Engineer: The target is a bacterial D-alanyl-D-alanine carboxypeptidase: SIVWVLDQIQQTAGWDRVKAIFATGNEGTLAGLYKNYNGKIFAKTGTLSNTVALSGYLFTKSGKQLIFSVMVNAHQTSAGNIRKALENFVTAVIEG

The starting binder is a nanobody: EVQLVESGGGLVQAGGSLRLSCVASGITISNDFLAWYRQPPGNERDWVATIGDAMTAYADSVKGRFTVSRDNAKNTLYLQMNSLEPEDTATYYCWDFDNKIWGQGTLVTVSS

The two are predicted to dock like this:
């Protein structure tokens, strides 16, 4: 699964490699998103045929590392609206 | 009162070094996720570095030159800045993710 692959990347390559592969706040394909969450999320986004995907790593308020993968069907709204909704969800998990 | 206070900024020649401090009062910052951001004159705030319990991360523009660290006994976050360049000129702010507070900022000016 994608979560298992993400776990193997971090376990074998370490955080330096994760930082090189994945964007953090307001960076790359996360430009304009997750401002002030730099270092709390490291993720790759994708958009395929009305599907928005976001997968990566986040750190909760207690410091617990979580690995996540989310795919959302965007055929009923814009990919931008879905990315904003994902931002709200992910930041709520970080704060939780 | 809860606050973060940055210090250690000043005027420095290119190639030089500075260490910034961010002292917390009214809260304990041990185990918090903490960050340094900077705001160059006339520009938006840019991320510099983040420190958590078992991780650090740096913006590409500062990697290998800057080191973030903390001293829990002194309730203080540090940023060691080496090989400074004129483009590092900015007001540097510390940020506590857990408590959602910013410091007041300390100005760093790097002359060529």

Where do they meet?

Analyst: Numbering runs sequentially along each chain, not by an antibody scheme. Binder framework residues Tyr37, Trp47 and Trp102 lie against the target loop spanning Asn36 to Lys40. The CDRs touch that loop too, and reach target strand residues Phe42 and Phe59 and helix residue Glu95. All structures and binding outcomes here come from computation, not measurement.

Engineer: With the starting design as the reference, what do p.Phe33Ile and p.Phe97Val do?

Analyst: Binder Phe33, in CDR1, rests on target Lys40 and Phe59, and binder Phe97, in CDR3, on target Tyr37 and Lys40. Predicted binding is far weaker, with no reliable pose. Two rings go at once, so neither takes the blame alone.

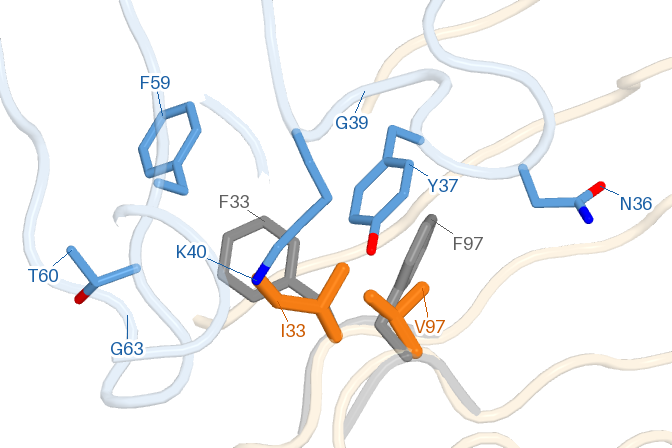
Mutations p.Phe33Ile and p.Phe97Val overlaid on the reference pose, with old side chains gray, new ones orange, and target residues, including Tyr37, Lys40 and Phe59, blue. These views use one predicted model apiece and draw its polar contacts as dashes; the text follows the consensus of the predictions, so the two can differ.

Engineer: What about p.Tyr58Phe with p.Phe97Gly?

Analyst: Binder Tyr58, in CDR2, only grazes target Lys19, while Phe97 covers target Tyr37 and Lys40. This is a large predicted loss, and the binder's placement is uncertain. Stripping away side chain 97 seems likelier to matter than losing a peripheral hydroxyl.

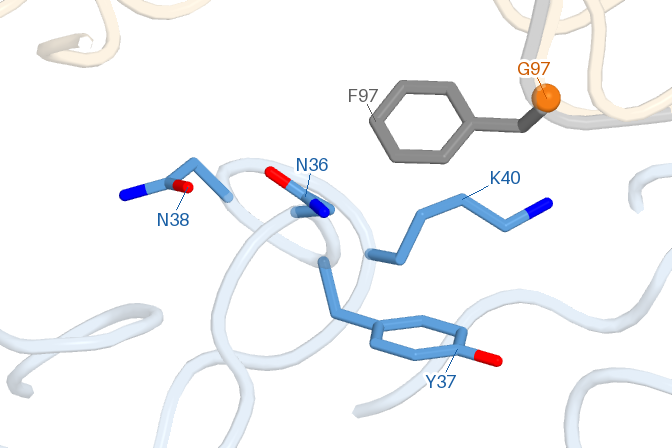
Mutation p.Phe97Gly overlaid on the reference pose, near target Tyr37 and Lys40.

Engineer: And p.Phe33Ser alone?

Analyst: It replaces the ring against target Lys40 and Phe59. Predicted affinity falls sharply, leaving no dependable pose. Small, polar serine probably cannot cover the lysine's hydrocarbon stem or the neighboring ring.

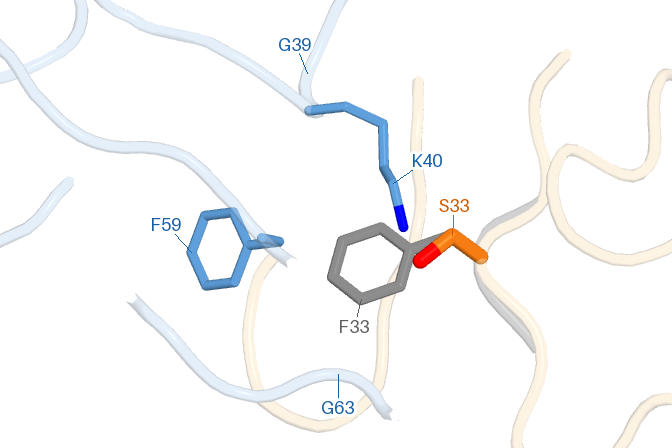
Mutation p.Phe33Ser overlaid on the reference pose, near target Lys40 and Phe59.

Engineer: How do p.Met55Thr and p.Phe97Asp fare?

Analyst: Binder Met55, in CDR2, leans on target Phe42, and Phe97 on target Tyr37 and Lys40. The pair comes out far behind in the prediction, without a trustworthy pose. Both mutations put shorter, more polar groups at packing positions, so either could be responsible.

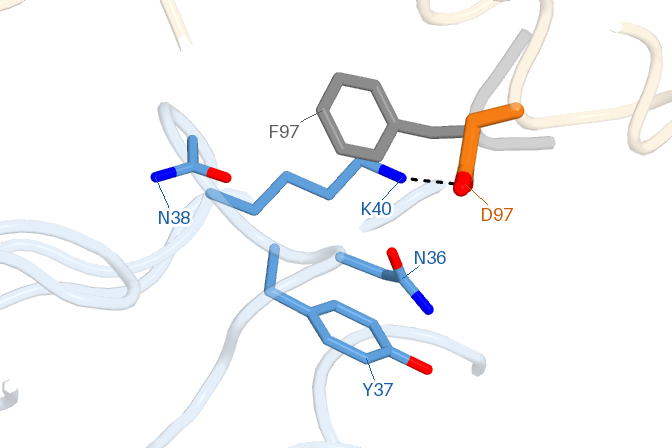
Mutation p.Phe97Asp with target Asn36, Tyr37, Asn38 and Lys40.

Engineer: The next trial combines p.Tyr58Trp and p.Asp98Lys.

Analyst: Binder Tyr58 skims target Lys19, and Asp98, in CDR3, lightly touches target Lys40 and Lys61. The variant is a much poorer predicted binder with no settled placement. A positive charge beside two lysines may be repelled, though tryptophan's bulk could also contribute.

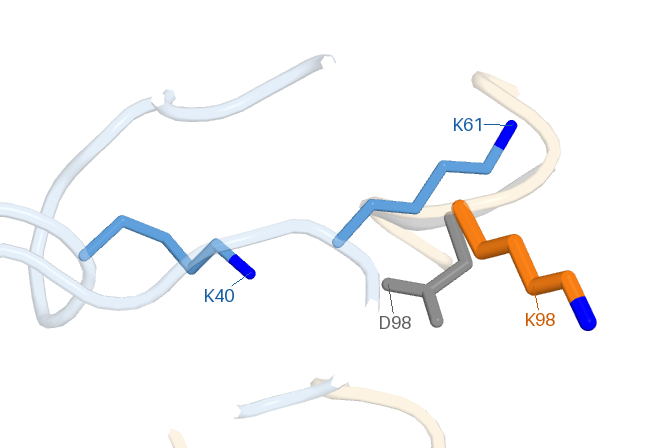
Mutation p.Asp98Lys overlaid on the reference pose, near target Lys40 and Lys61.

Engineer: What if p.Phe33Ser comes with p.Ala57Ile?

Analyst: Binder Phe33 meets target Lys40 and Phe59, and Ala57, in CDR2, meets target Phe42. Predicted binding is much weaker and the pose unresolved. Serine alone already does that, so this says little about isoleucine.

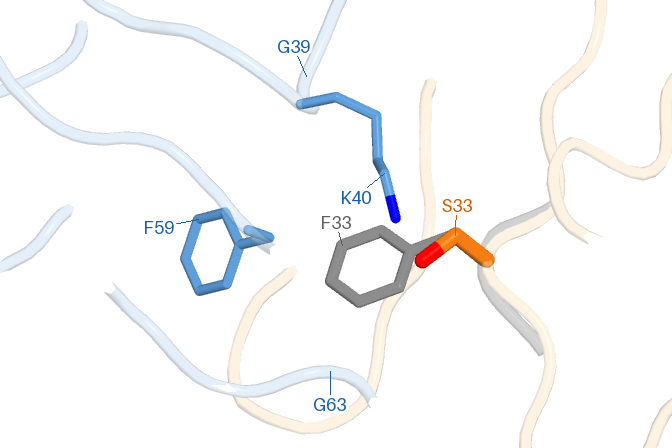
Mutation p.Phe33Ser overlaid on the reference pose, near target Gly39, Lys40 and Phe59.

Engineer: And p.Phe33Ile with p.Thr50Trp?

Analyst: Besides the ring on target Lys40 and Phe59, this changes CDR2's Thr50, which hydrogen-bonds to the target's Asn38 backbone and sits against its Gly39. The predicted loss is large, with no reliable pose. Tryptophan lacks the hydroxyl and may crowd the loop, but its effect is not isolated.

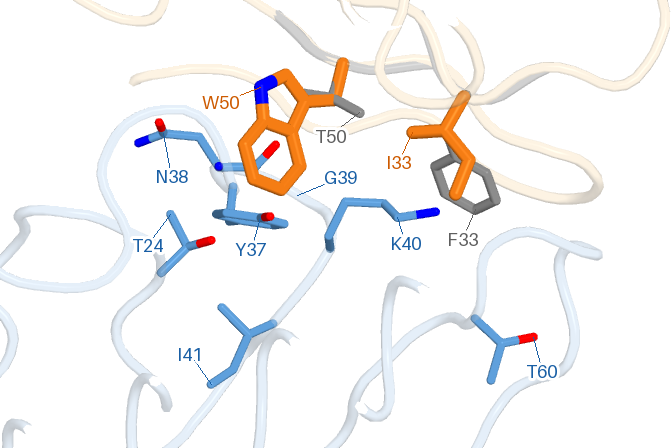
Mutations p.Phe33Ile and p.Thr50Trp overlaid on the reference pose, near target Asn38, Gly39 and Lys40.

Engineer: What does p.Ala57Val do alone?

Analyst: The alanine touches target Phe42. Predicted affinity rises, and this variant becomes the reference. Valine keeps that contact and reaches target Trp15, plausibly filling hydrophobic space that a methyl leaves open. Elsewhere, binder Tyr37 gains a hydrogen bond to the target's Asn38 backbone, and binder Lys100 packs against its salt-bridge partner, target Glu95.

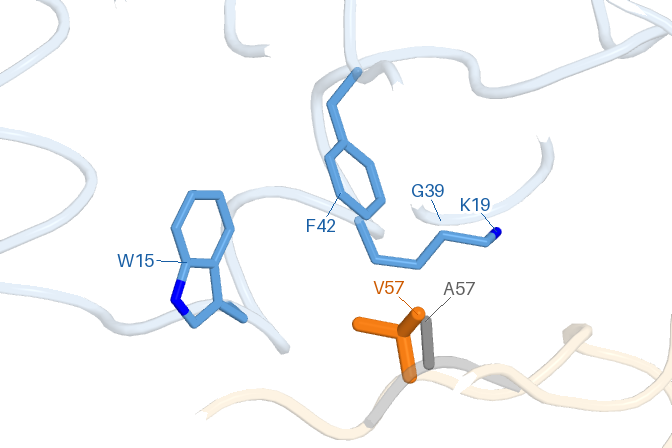
Mutation p.Ala57Val with target Trp15, Lys19 and Phe42.

Engineer: What about p.Asp98Gly?

Analyst: In this reference, binder Asp98 has a backbone hydrogen bond with target Lys61. Glycine comes out far behind in the prediction, with no clear pose. It may loosen CDR3, and it removes a negative charge near the target's lysines.

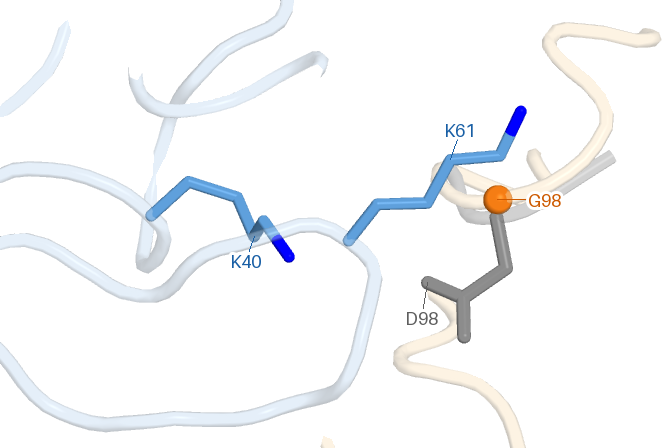
Mutation p.Asp98Gly overlaid on the reference pose, near target Lys40 and Lys61.

Engineer: And p.Asn31Thr?

Analyst: Binder Asn31, in CDR1, has no consistent target contact. Predicted binding is essentially unchanged, so the reference stays. Threonine makes no lasting contact either, which probably explains this, although binder Lys100 loses its packing against target Glu95.

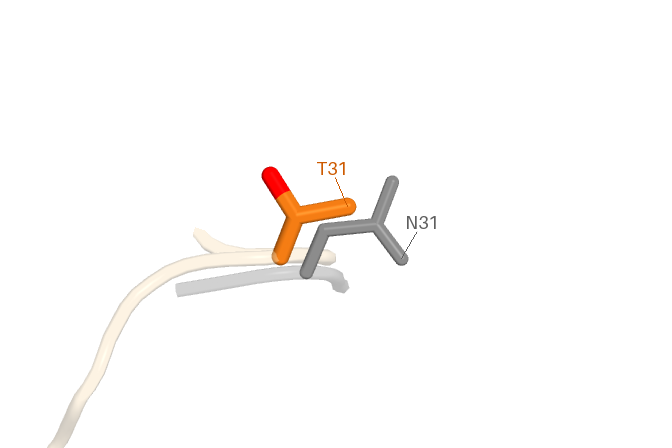
Mutation p.Asn31Thr, with no target residue close enough to draw.

Engineer: How does p.Val57Trp compare?

Analyst: Binder Val57 nestles against target Trp15 and Phe42. Predicted affinity falls steeply, and no convincing pose emerges. The space apparently accommodates valine but not a bulky double ring.

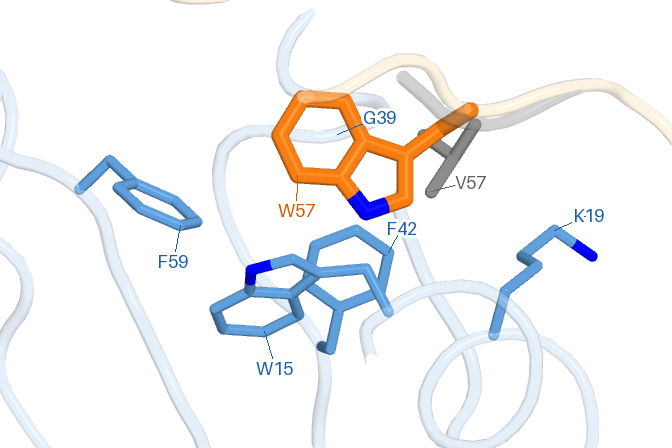
Mutation p.Val57Trp overlaid on the reference pose, near target Trp15, Phe42 and Phe59.

Engineer: What happens with p.Asp98Asn?

Analyst: This again replaces the aspartate that shares a backbone hydrogen bond with target Lys61. It brings a large predicted loss and an uncertain pose. Asparagine is similar in size but neutral, so charge probably matters, which also fits the glycine and lysine variants.

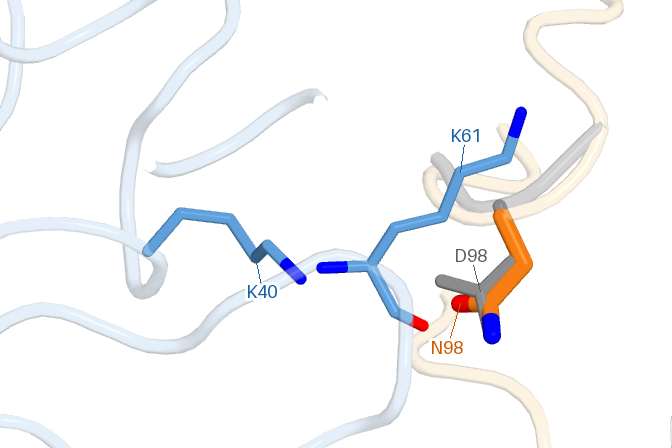
Mutation p.Asp98Asn overlaid on the reference pose, near target Lys40 and Lys61.

Engineer: And p.Thr50Ser together with p.Phe97Val?

Analyst: Binder Thr50 engages the target's Asn38 backbone and Gly39, and binder Phe97 lies on target Tyr37 and Lys40. Predicted binding is stronger, and both mutations enter the reference. Serine keeps the hydrogen bond but leaves Gly39, while valine retains only Lys40.

Binder Phe33 shifts from target Phe59 to Gly39, and binder Trp95 gains packing against target Asn36. Binder Val57 loses target Trp15, and binder Lys100 loses its packing against target Glu95. These mixed changes do not readily explain the gain.

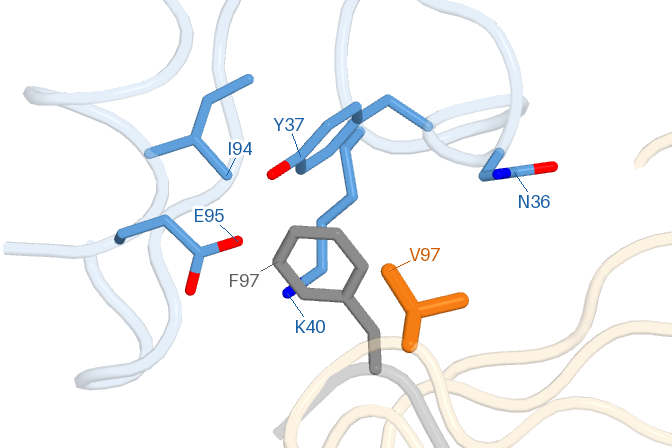
Mutation p.Phe97Val with target Asn36, Tyr37 and Lys40.

Engineer: What do p.Thr56Asp and p.Val97Ala do?

Analyst: Binder Thr56, in CDR2, has a backbone hydrogen bond with target Lys19, and Val97 touches target Lys40. The result is a far poorer predicted binder, lacking a dependable pose. Alanine may be too short to pack, or aspartate may disturb CDR2.

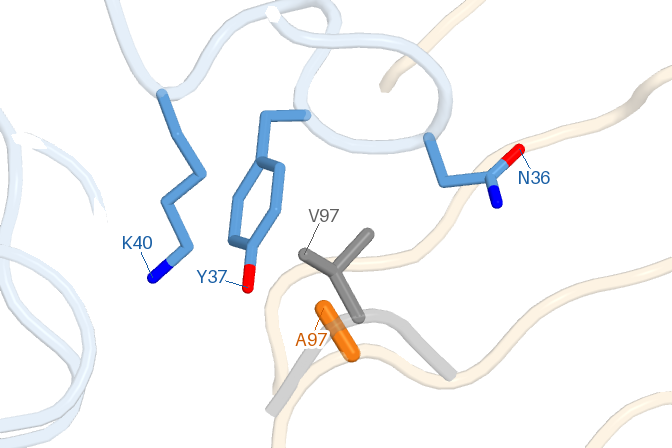
Mutation p.Val97Ala overlaid on the reference pose, near target Tyr37 and Lys40.

Engineer: And p.Phe33Ile by itself?

Analyst: The ring now lies against target Gly39 and Lys40. Predicted binding is far weaker, with no reliable placement. Since isoleucine fares poorly as serine does, the position seems to need a broad, flat ring beyond mere hydrophobicity.

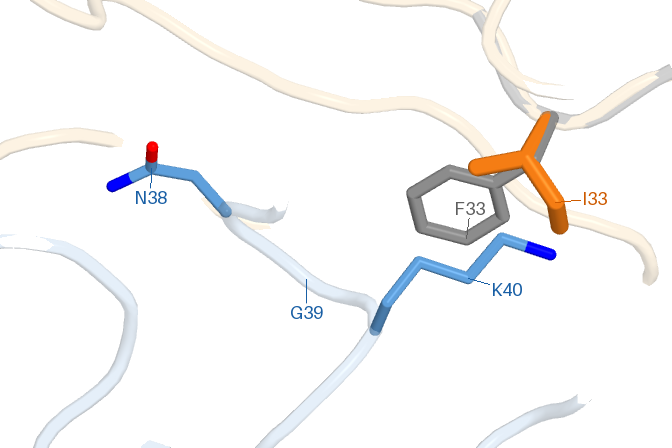
Mutation p.Phe33Ile overlaid on the reference pose, near target Asn38, Gly39 and Lys40.

Engineer: What about p.Asn31Thr with p.Ser50Thr?

Analyst: Binder Asn31 still has no regular partner, and Ser50 hydrogen-bonds to the target's Asn38 backbone. The pair comes out ahead in the prediction and becomes the reference. Thr50 keeps that bond and regains target Gly39, while Thr31 makes no consistent contact. Binder Phe33 returns from target Gly39 to Phe59, and binder Lys100 settles against target Tyr37. The restored methyl at 50 is the likelier cause, since p.Asn31Thr alone is neutral in an earlier background.

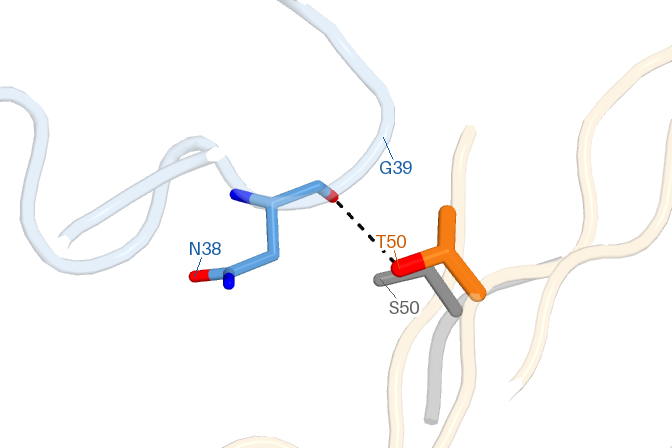
Mutation p.Ser50Thr with target Asn38 and Gly39.

Engineer: Which design is best overall?

Analyst: This reference, carrying p.Asn31Thr, p.Ala57Val and p.Phe97Val: EVQLVESGGGLVQAGGSLRLSCVASGITISTDFLAWYRQPPGNERDWVATIGDAMTVYADSVKGRFTVSRDNAKNTLYLQMNSLEPEDTATYYCWDVDNKIWGQGTLVTVSS

Its predicted binding is far stronger than the start's, and its interface is confidently modelled. It differs from the neutral p.Asn31Thr variant only at 97, which supports valine over phenylalanine there in this background.

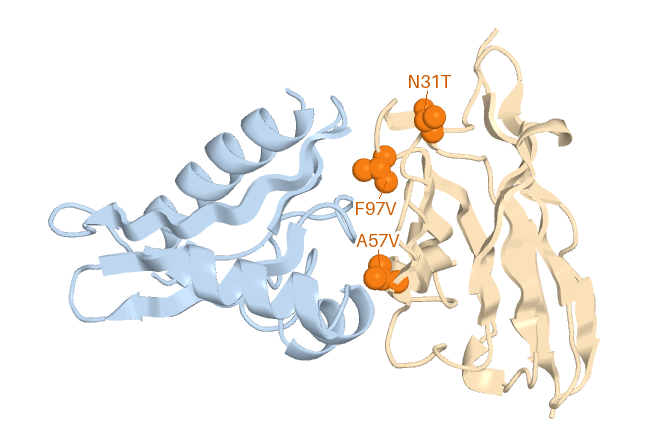
The final complex, with the target pale blue, the binder pale orange and side chains that differ from the start as orange spheres.

Engineer: So what does this target want from a binder?

Analyst: The predictions favor a hydrogen-bonded grip on its Asn36 to Lys40 loop. Binder Tyr37 and Thr50 bond to target Asn38, and binder Trp95 to target Asn36, with binder Trp47 and Trp102 packing alongside. Of these, only position 50 is varied, and threonine appears best.

They also favor well-sized hydrophobic side chains: phenylalanine at 33 against target Lys40 and Phe59, valine at 57 against target Lys19 and Phe42, and valine at 97 against target Lys40. Binder Met55 covers target Trp15, Phe42 and Phe59. Complementary charges complete the interface, with salt bridges from binder Asp98 to target Lys40 and from binder Lys100 to target Glu95.

The predictions disfavor losing the ring at 33, losing the negative charge at 98, or placing tryptophan at 57. Tryptophan at 50 and glycine, alanine or aspartate at 97 also look risky, though each appears only alongside another mutation.